A surface that combines exposed hydrophobic side chains with open backbone poses a double chemical problem: a binder must shield the former from water while replacing any hydrogen bonds it strips from the latter. The surface here, made mostly of strands and loops, belongs to a PD(D/E)XK endonuclease domain-containing protein from Pseudomonadota, and its partner is a 92-residue minibinder. Structures and outcomes alike are computed rather than measured, with every effect resting on how a predicted interface scores.

Target sequence: MRHQPCLPGLDAPSPEATSPAAAQVMLTYPNIPGRVLCERAKELGLAAEIYVDSILTRLGIPFAQFGEHAAFDRLIWIGSRCLRMQIKSRHRMSQTGYDFEIRKGYQRGPIGTRPYSPGEFDLLALVGLPHDVVRFTSEWRLSHRIECREIPYLRAHPGRSLTAALADLGLDPVADHVPTD

Starting binder: HDRERERERAKKEGLKQMRDILEALFKEYPDGKLTKEQAQDIIDVMLNAYAKHFGNQREFQKEFQKEVKEAMKKYGIDPDDIGIGFGRDRDQ

The starting binder has three helices and a long C-terminal loop, and it serves as the current lead until a variant outperforms it. Residues belong to the binder unless assigned to the target.

The first step combines Q17L, E28D and R88K. Q17, in helix 1, rests on target R81 and hydrogen-bonds to the target C82 backbone; E28 has no stable contact, and R88 grazes target L46 and E68. Computed binding goes down sharply, and no reliable pose emerges. Leucine's side chain cannot hydrogen-bond, a plausible cause, although the other mutations may contribute.

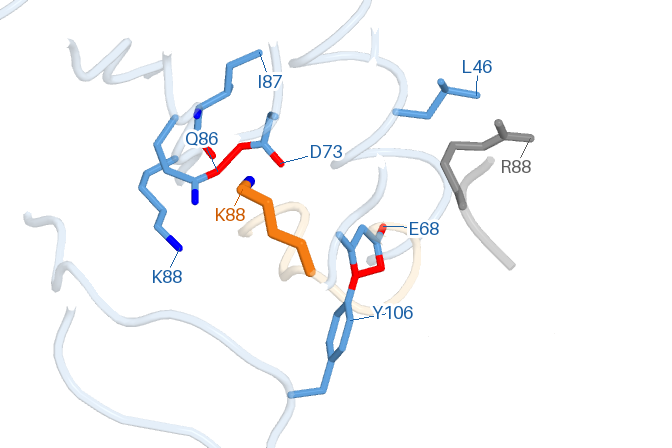
R88K overlaid on the lead's pose near target L46 and E68, with the old side chain gray, the new one orange and target residues blue. In every panel, a dashed line is a polar contact in that particular model; the discussion ignores those that don't recur across predictions.

Next come two loop mutations, F54E and G83F. F54 has no regular partner, while G83 brushes target G67. The variant is inferior by the score. The binder shifts, with E54 unengaged and F83 only skimming target Q65, F66 and G67. The ring may cost the loop flexibility without earning real packing.

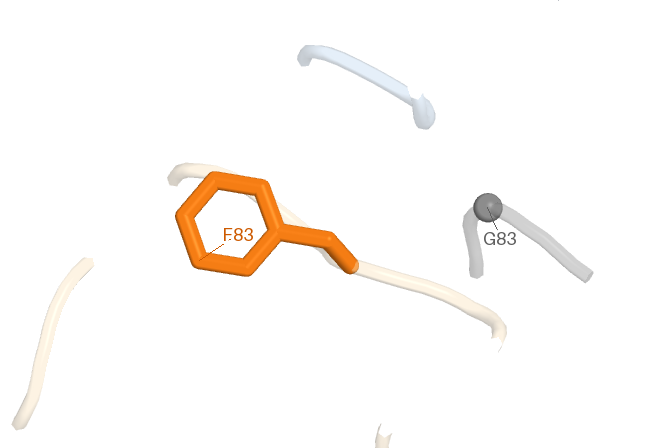
G83F, with the old binder overlaid on the new pose.

R7L, M18F and F60R follow. R7 stays clear of the target, M18 in helix 1 lies against target W77 and C82, and F60 in helix 3 covers target F63 and A64. Computed binding goes down steeply, leaving the placement uncertain. A rigid ring at 18 and a charge at 60 could each disturb hydrophobic packing.

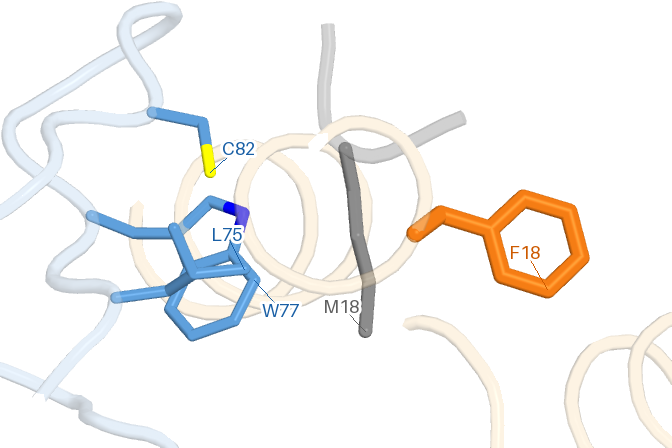
M18F overlaid on the lead's pose beside target L75, W77 and C82.

Q17N shortens the amide at target R81 and C82, while L22K and F86Y replace residues resting on target F66 and Q65, respectively. By the score, this design is inferior. In a shifted pose, N17 keeps the hydrogen bond, but K22 loses contact, Y86 merely grazes target K104 and G105, and I21 leaves target L75. New contacts elsewhere, including M46 on target F66, apparently fail to repay the lost packing.

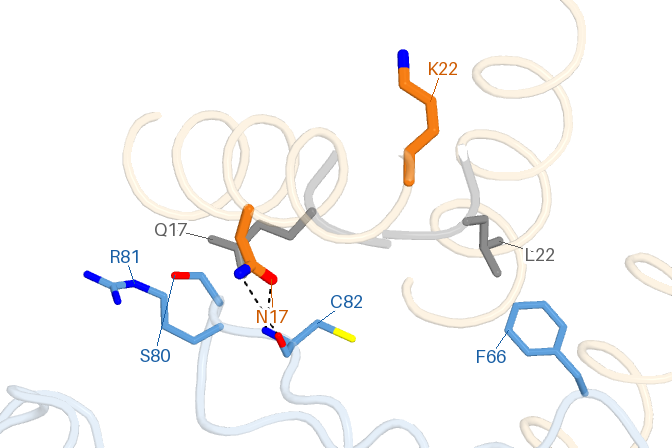
Q17N and L22K with target F66, S80, R81 and C82.

The fifth step joins Y29W, at a loop position without a steady partner, to F60Y and I84E. F60 contacts target F63 and A64, and I84 contacts target F66. There is a large drop in computed binding, and no dependable pose. Pressing glutamate against a phenyl ring would carry a desolvation cost, though that mutation is not tested alone.

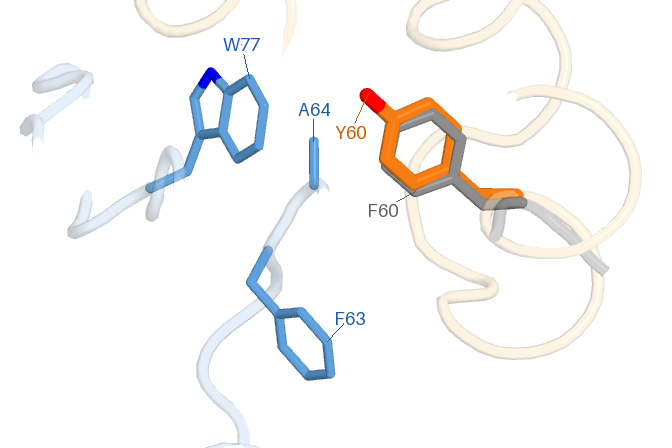
F60Y overlaid on the lead's pose near target F63, A64 and W77.

I84L and F86L alter the C-terminal loop where it meets target F66 and Q65, respectively. Computed binding is essentially unchanged, and the starting design remains the current lead. The pose moves, with L84 still on target F66 and L86 just reaching target Q65. Retaining hydrophobic character may suffice here in this design.

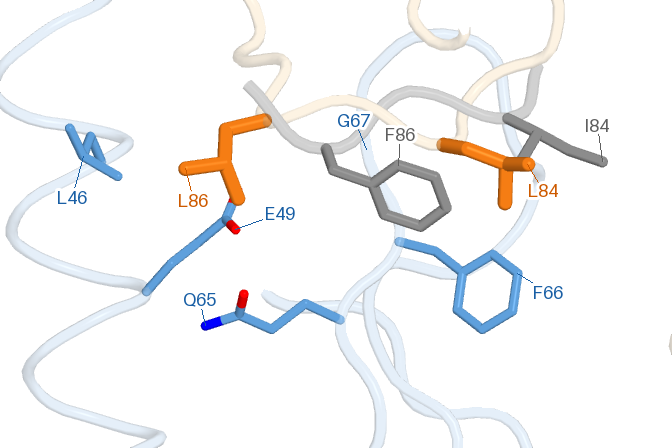
I84L and F86L near target Q65, F66 and G67.

M18Y replaces the methionine on target W77 and C82, and R90H a loop residue that skims target K42, G67 and E68. The pair is far inferior by the score. Y18 keeps both partners and adds target L75, while H90 is disengaged. The contacts do not explain the decline, and touching more residues evidently need not mean fitting better.

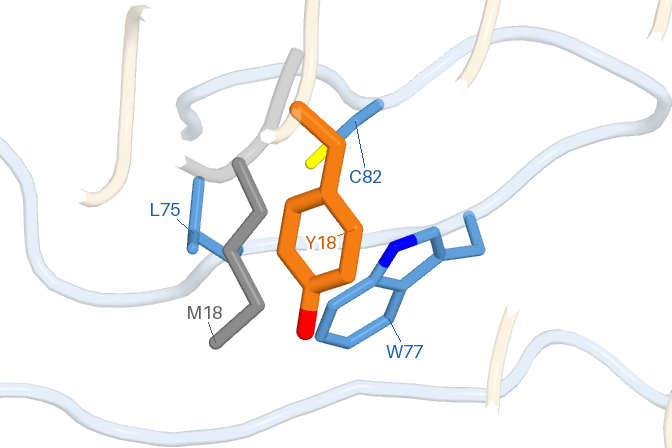
M18Y beside target L75, W77 and C82.

F60L and F86Y then change the rings on target F63 and A64 and on target Q65, respectively. Computed binding goes down markedly. As the binder moves, L60 retains only a glancing contact with target F63, and Y86 has no stable partner. Losing both packing sites is the likely cost.

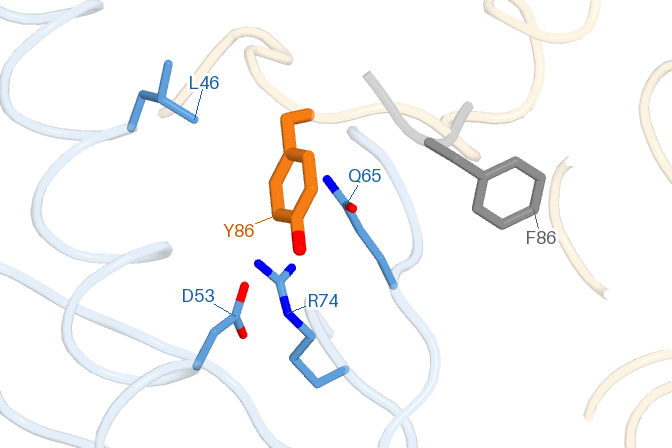
F86Y near target L46, D53, Q65 and R74, with the old binder overlaid on the new pose.

F60Y returns, now with D91L; the original residues lie on target F63 and A64 and lightly against target Y106, respectively. The score places this variant below the current lead, as plainly inferior. Y60 turns to target W77, L91 is unengaged, and R88 gains a hydrogen bond to target Q65. The hydroxyl may suit the ring's original nonpolar site poorly.

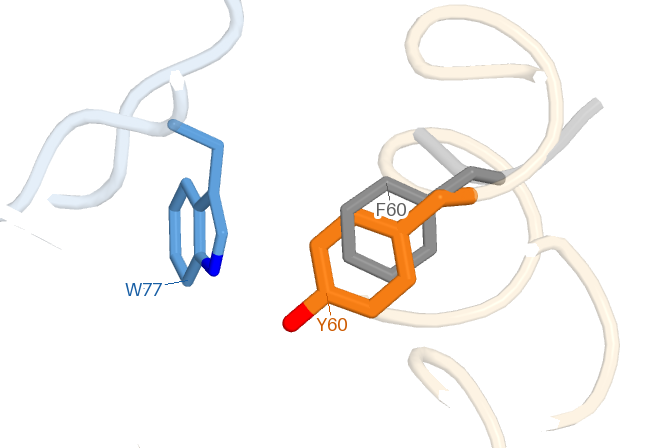
F60Y beside target W77, with the old binder overlaid on the new pose.

The tenth step pairs M72L in helix 3 with G87P in the C-terminal loop, where neither original residue holds a steady contact. Computed binding goes up, and this variant becomes the current lead. The pose shifts: P87 settles on target F63, M46 on target F66 and Q17 against target C82, while L72 stays off the interface. Proline plausibly stiffens the loop and offers a nonpolar ring to the aromatic, though L72 could help indirectly.

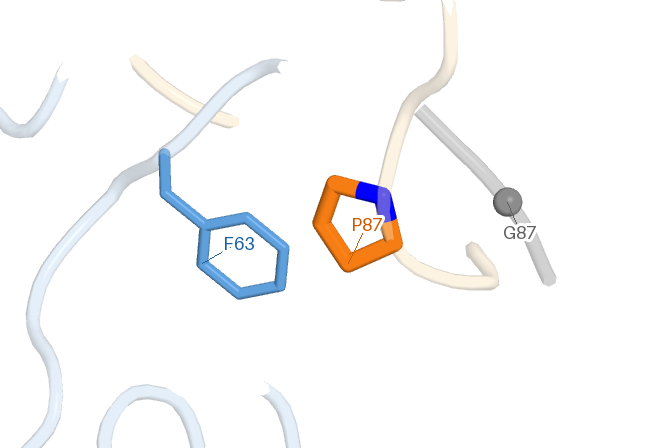
G87P beside target F63, with the old binder overlaid on the new pose.

G55F and Q57N are tried on this background. G55 grazes target V178 and T180, and Q57 now rests on target P62 and hydrogen-bonds to the target W77 backbone. The result is greatly inferior by the score, with no trustworthy pose. The loop before helix 3 may need glycine's small size or conformational freedom.

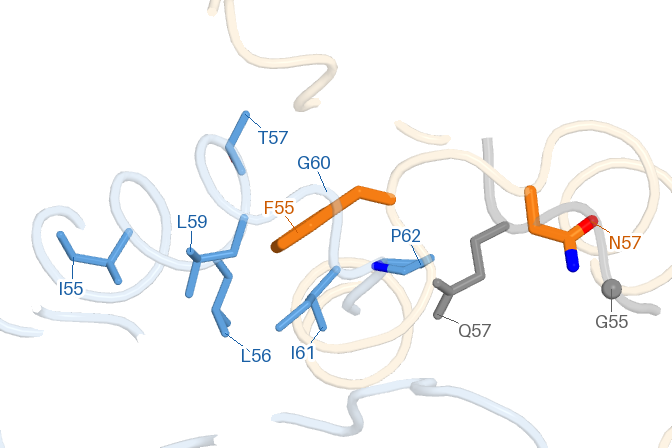
G55F and Q57N overlaid on the lead's pose near target G60, I61 and P62.

M18I, L25K and F54A each alter a packing residue: M18 on target W77 and C82, L25 on target F66 and A70, and F54, now on target S80. Computed binding goes down heavily, and the complex cannot be placed with confidence. Branching, added charge and lost bulk are all credible causes.

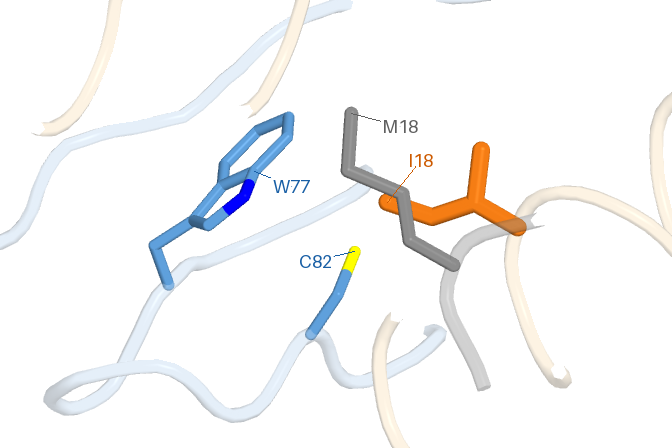
M18I with target W77 and C82.

P30A changes a loop proline lying on target H69, and G55Y the glycine near target V178 and T180. A steep fall in computed binding follows, without a reliable pose. Both aromatic replacements of G55 accompany large losses, consistent with a constrained turn, although neither is isolated.

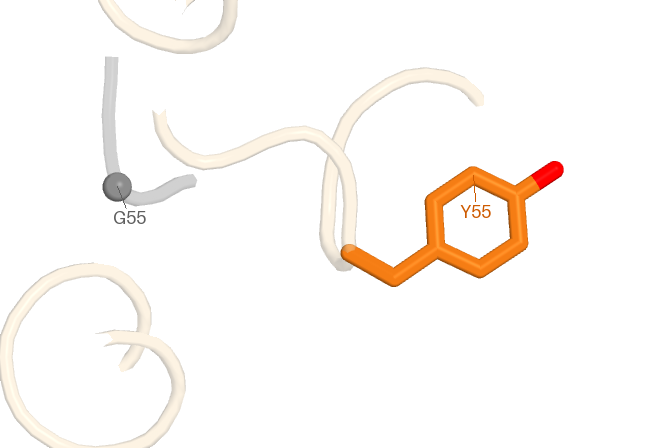
G55Y overlaid on the lead's pose.

M18L and F54G revisit the contacts with target W77 and C82 and with target S80, respectively. This variant is much inferior by the score, and its pose is uncertain. Methionine's flexible, unbranched chain may fit better than any substitute tried, but stripping away the F54 ring could also explain the result.

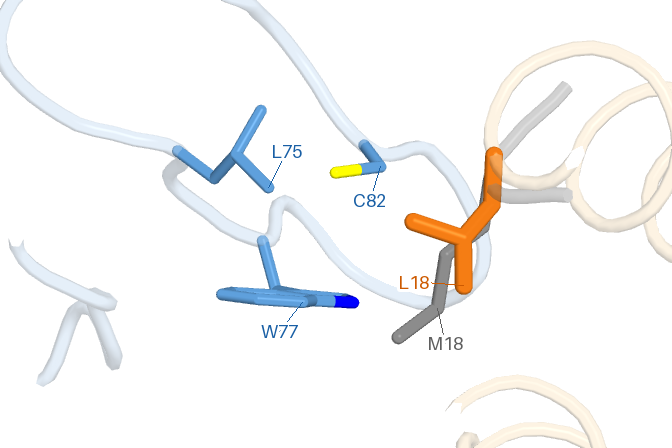
M18L beside target L75, W77 and C82.

The fifteenth step combines K33V, at a loop position with no consistent contact, and F64M, where helix 3 meets target W77. By the score the variant is superior, and it takes over as the current lead. M64 stays on target W77, M46 joins it, and V33 brushes target H69. A pliable side chain may let neighbors close around the indole, though valine could share the credit.

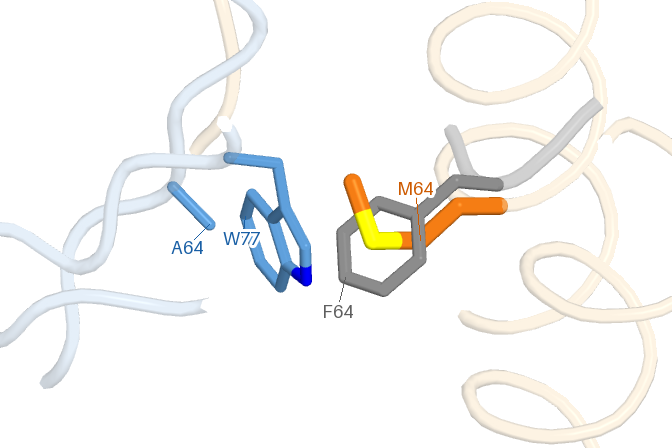
F64M with target A64 and W77.

V45A and M46F in helix 2 are then joined by Q57P. V45 has no lasting contact, M46 lies on target W77, and Q57 touches target P62 while hydrogen-bonding to the target W77 backbone. Computed binding goes up, and all three are carried forward. F46 spans target A64 and W77, A45 remains unengaged, and P57 keeps target P62 without the hydrogen bond. V33 settles on target H69 and the F86 backbone bonds to target Q65, while F26 leaves target F66. Broader aromatic packing and a more rigid start to helix 3 may outweigh the lost contacts.

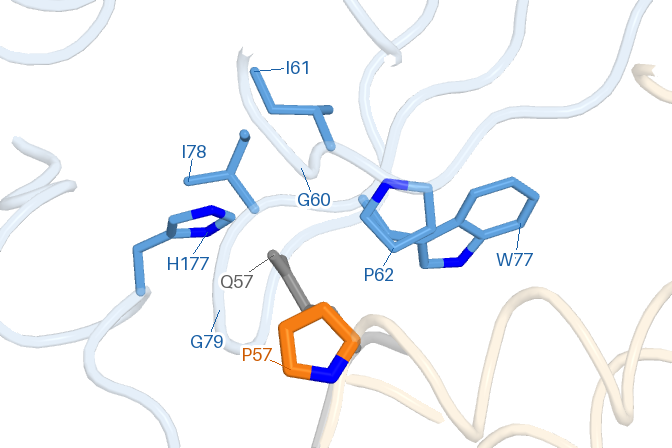
Q57P near target G60, I61, P62 and W77.

Q17M and F86H replace the glutamine that touches target C82 and bonds to its backbone, and the ring that now rests on target A64, with its own backbone bonded to target Q65. Computed binding goes down sharply, and no convincing pose remains. Methionine lacks the amide, and histidine is probably a poorer partner for alanine's methyl group.

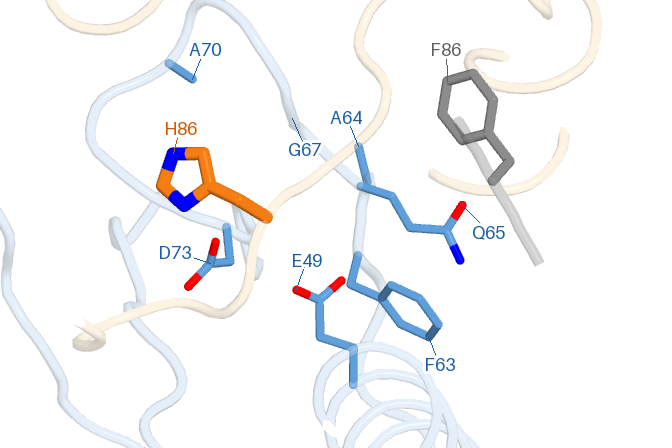
F86H overlaid on the lead's pose near target F63, A64 and Q65.

F46N, Q61D and D81T come next. F46 covers target A64 and W77, Q61 touches target P62 and hydrogen-bonds to the target F63 backbone, and D81 skims target H69. The score marks the variant as far inferior, and its placement is unreliable. Asparagine would leave hydrophobic surface uncovered, while the shorter, charged aspartate may be unable to reproduce glutamine's bond.

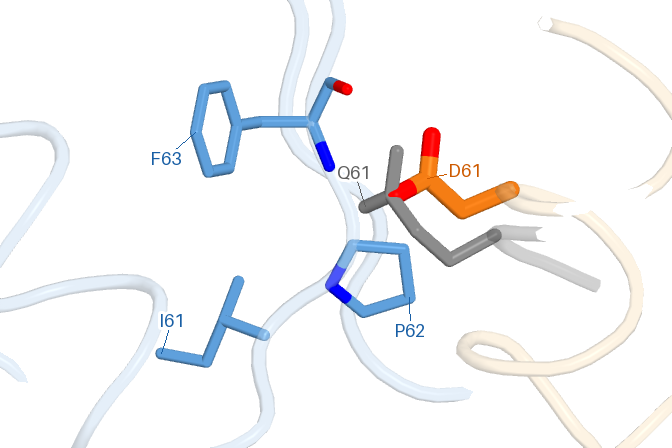
Q61D overlaid on the lead's pose beside target I61, P62 and F63.

The best design overall is that of step sixteen, carrying K33V, V45A, M46F, Q57P, F64M, M72L and G87P. It is far superior to the start by the score, and its interface is predicted with confidence.

Final binder: HDRERERERAKKEGLKQMRDILEALFKEYPDGVLTKEQAQDIIDAFLNAYAKHFGNPREFQKEMQKEVKEALKKYGIDPDDIGIGFPRDRDQ

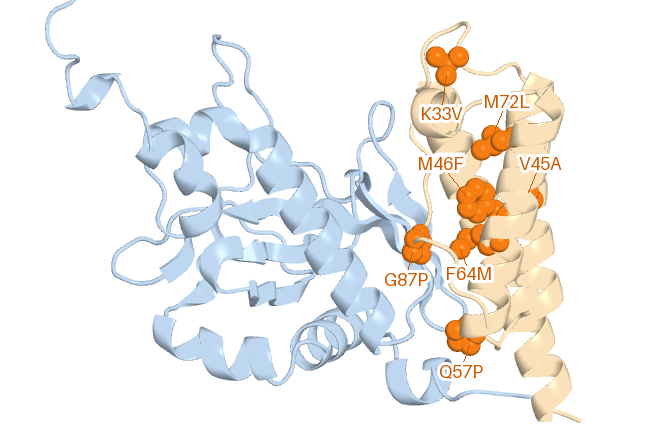
The final complex, with the target pale blue, the binder pale orange and side chains that differ from the start as orange spheres.

The predictions favor a hydrophobic enclosure around target W77, built from flexible methionines at 18 and 64 and aromatic rings at 46, 50 and 60. Nonpolar I21 lies on target L75 and C82, while L25 and I84 cover target F66 and F86 meets target A64. Prolines at 57 and 87 suit target P62 and F63; Y29, P30 and V33 gather at target H69, and F54 rests on target S80.

The favored polar contacts largely address the target's backbone. Q17, Y50 and Q61 bond to it at C82, S80 and F63, and the binder's G83 and G85 pair, backbone to backbone, with target G67 and Q65. Since mutations always come in groups, the cautions for individual positions remain inferences. The predictions argue against charged or small polar residues at the hydrophobic positions, replacing M18 or F60, losing the amides at 17 and 61, and putting bulky rings in place of G55 or G83.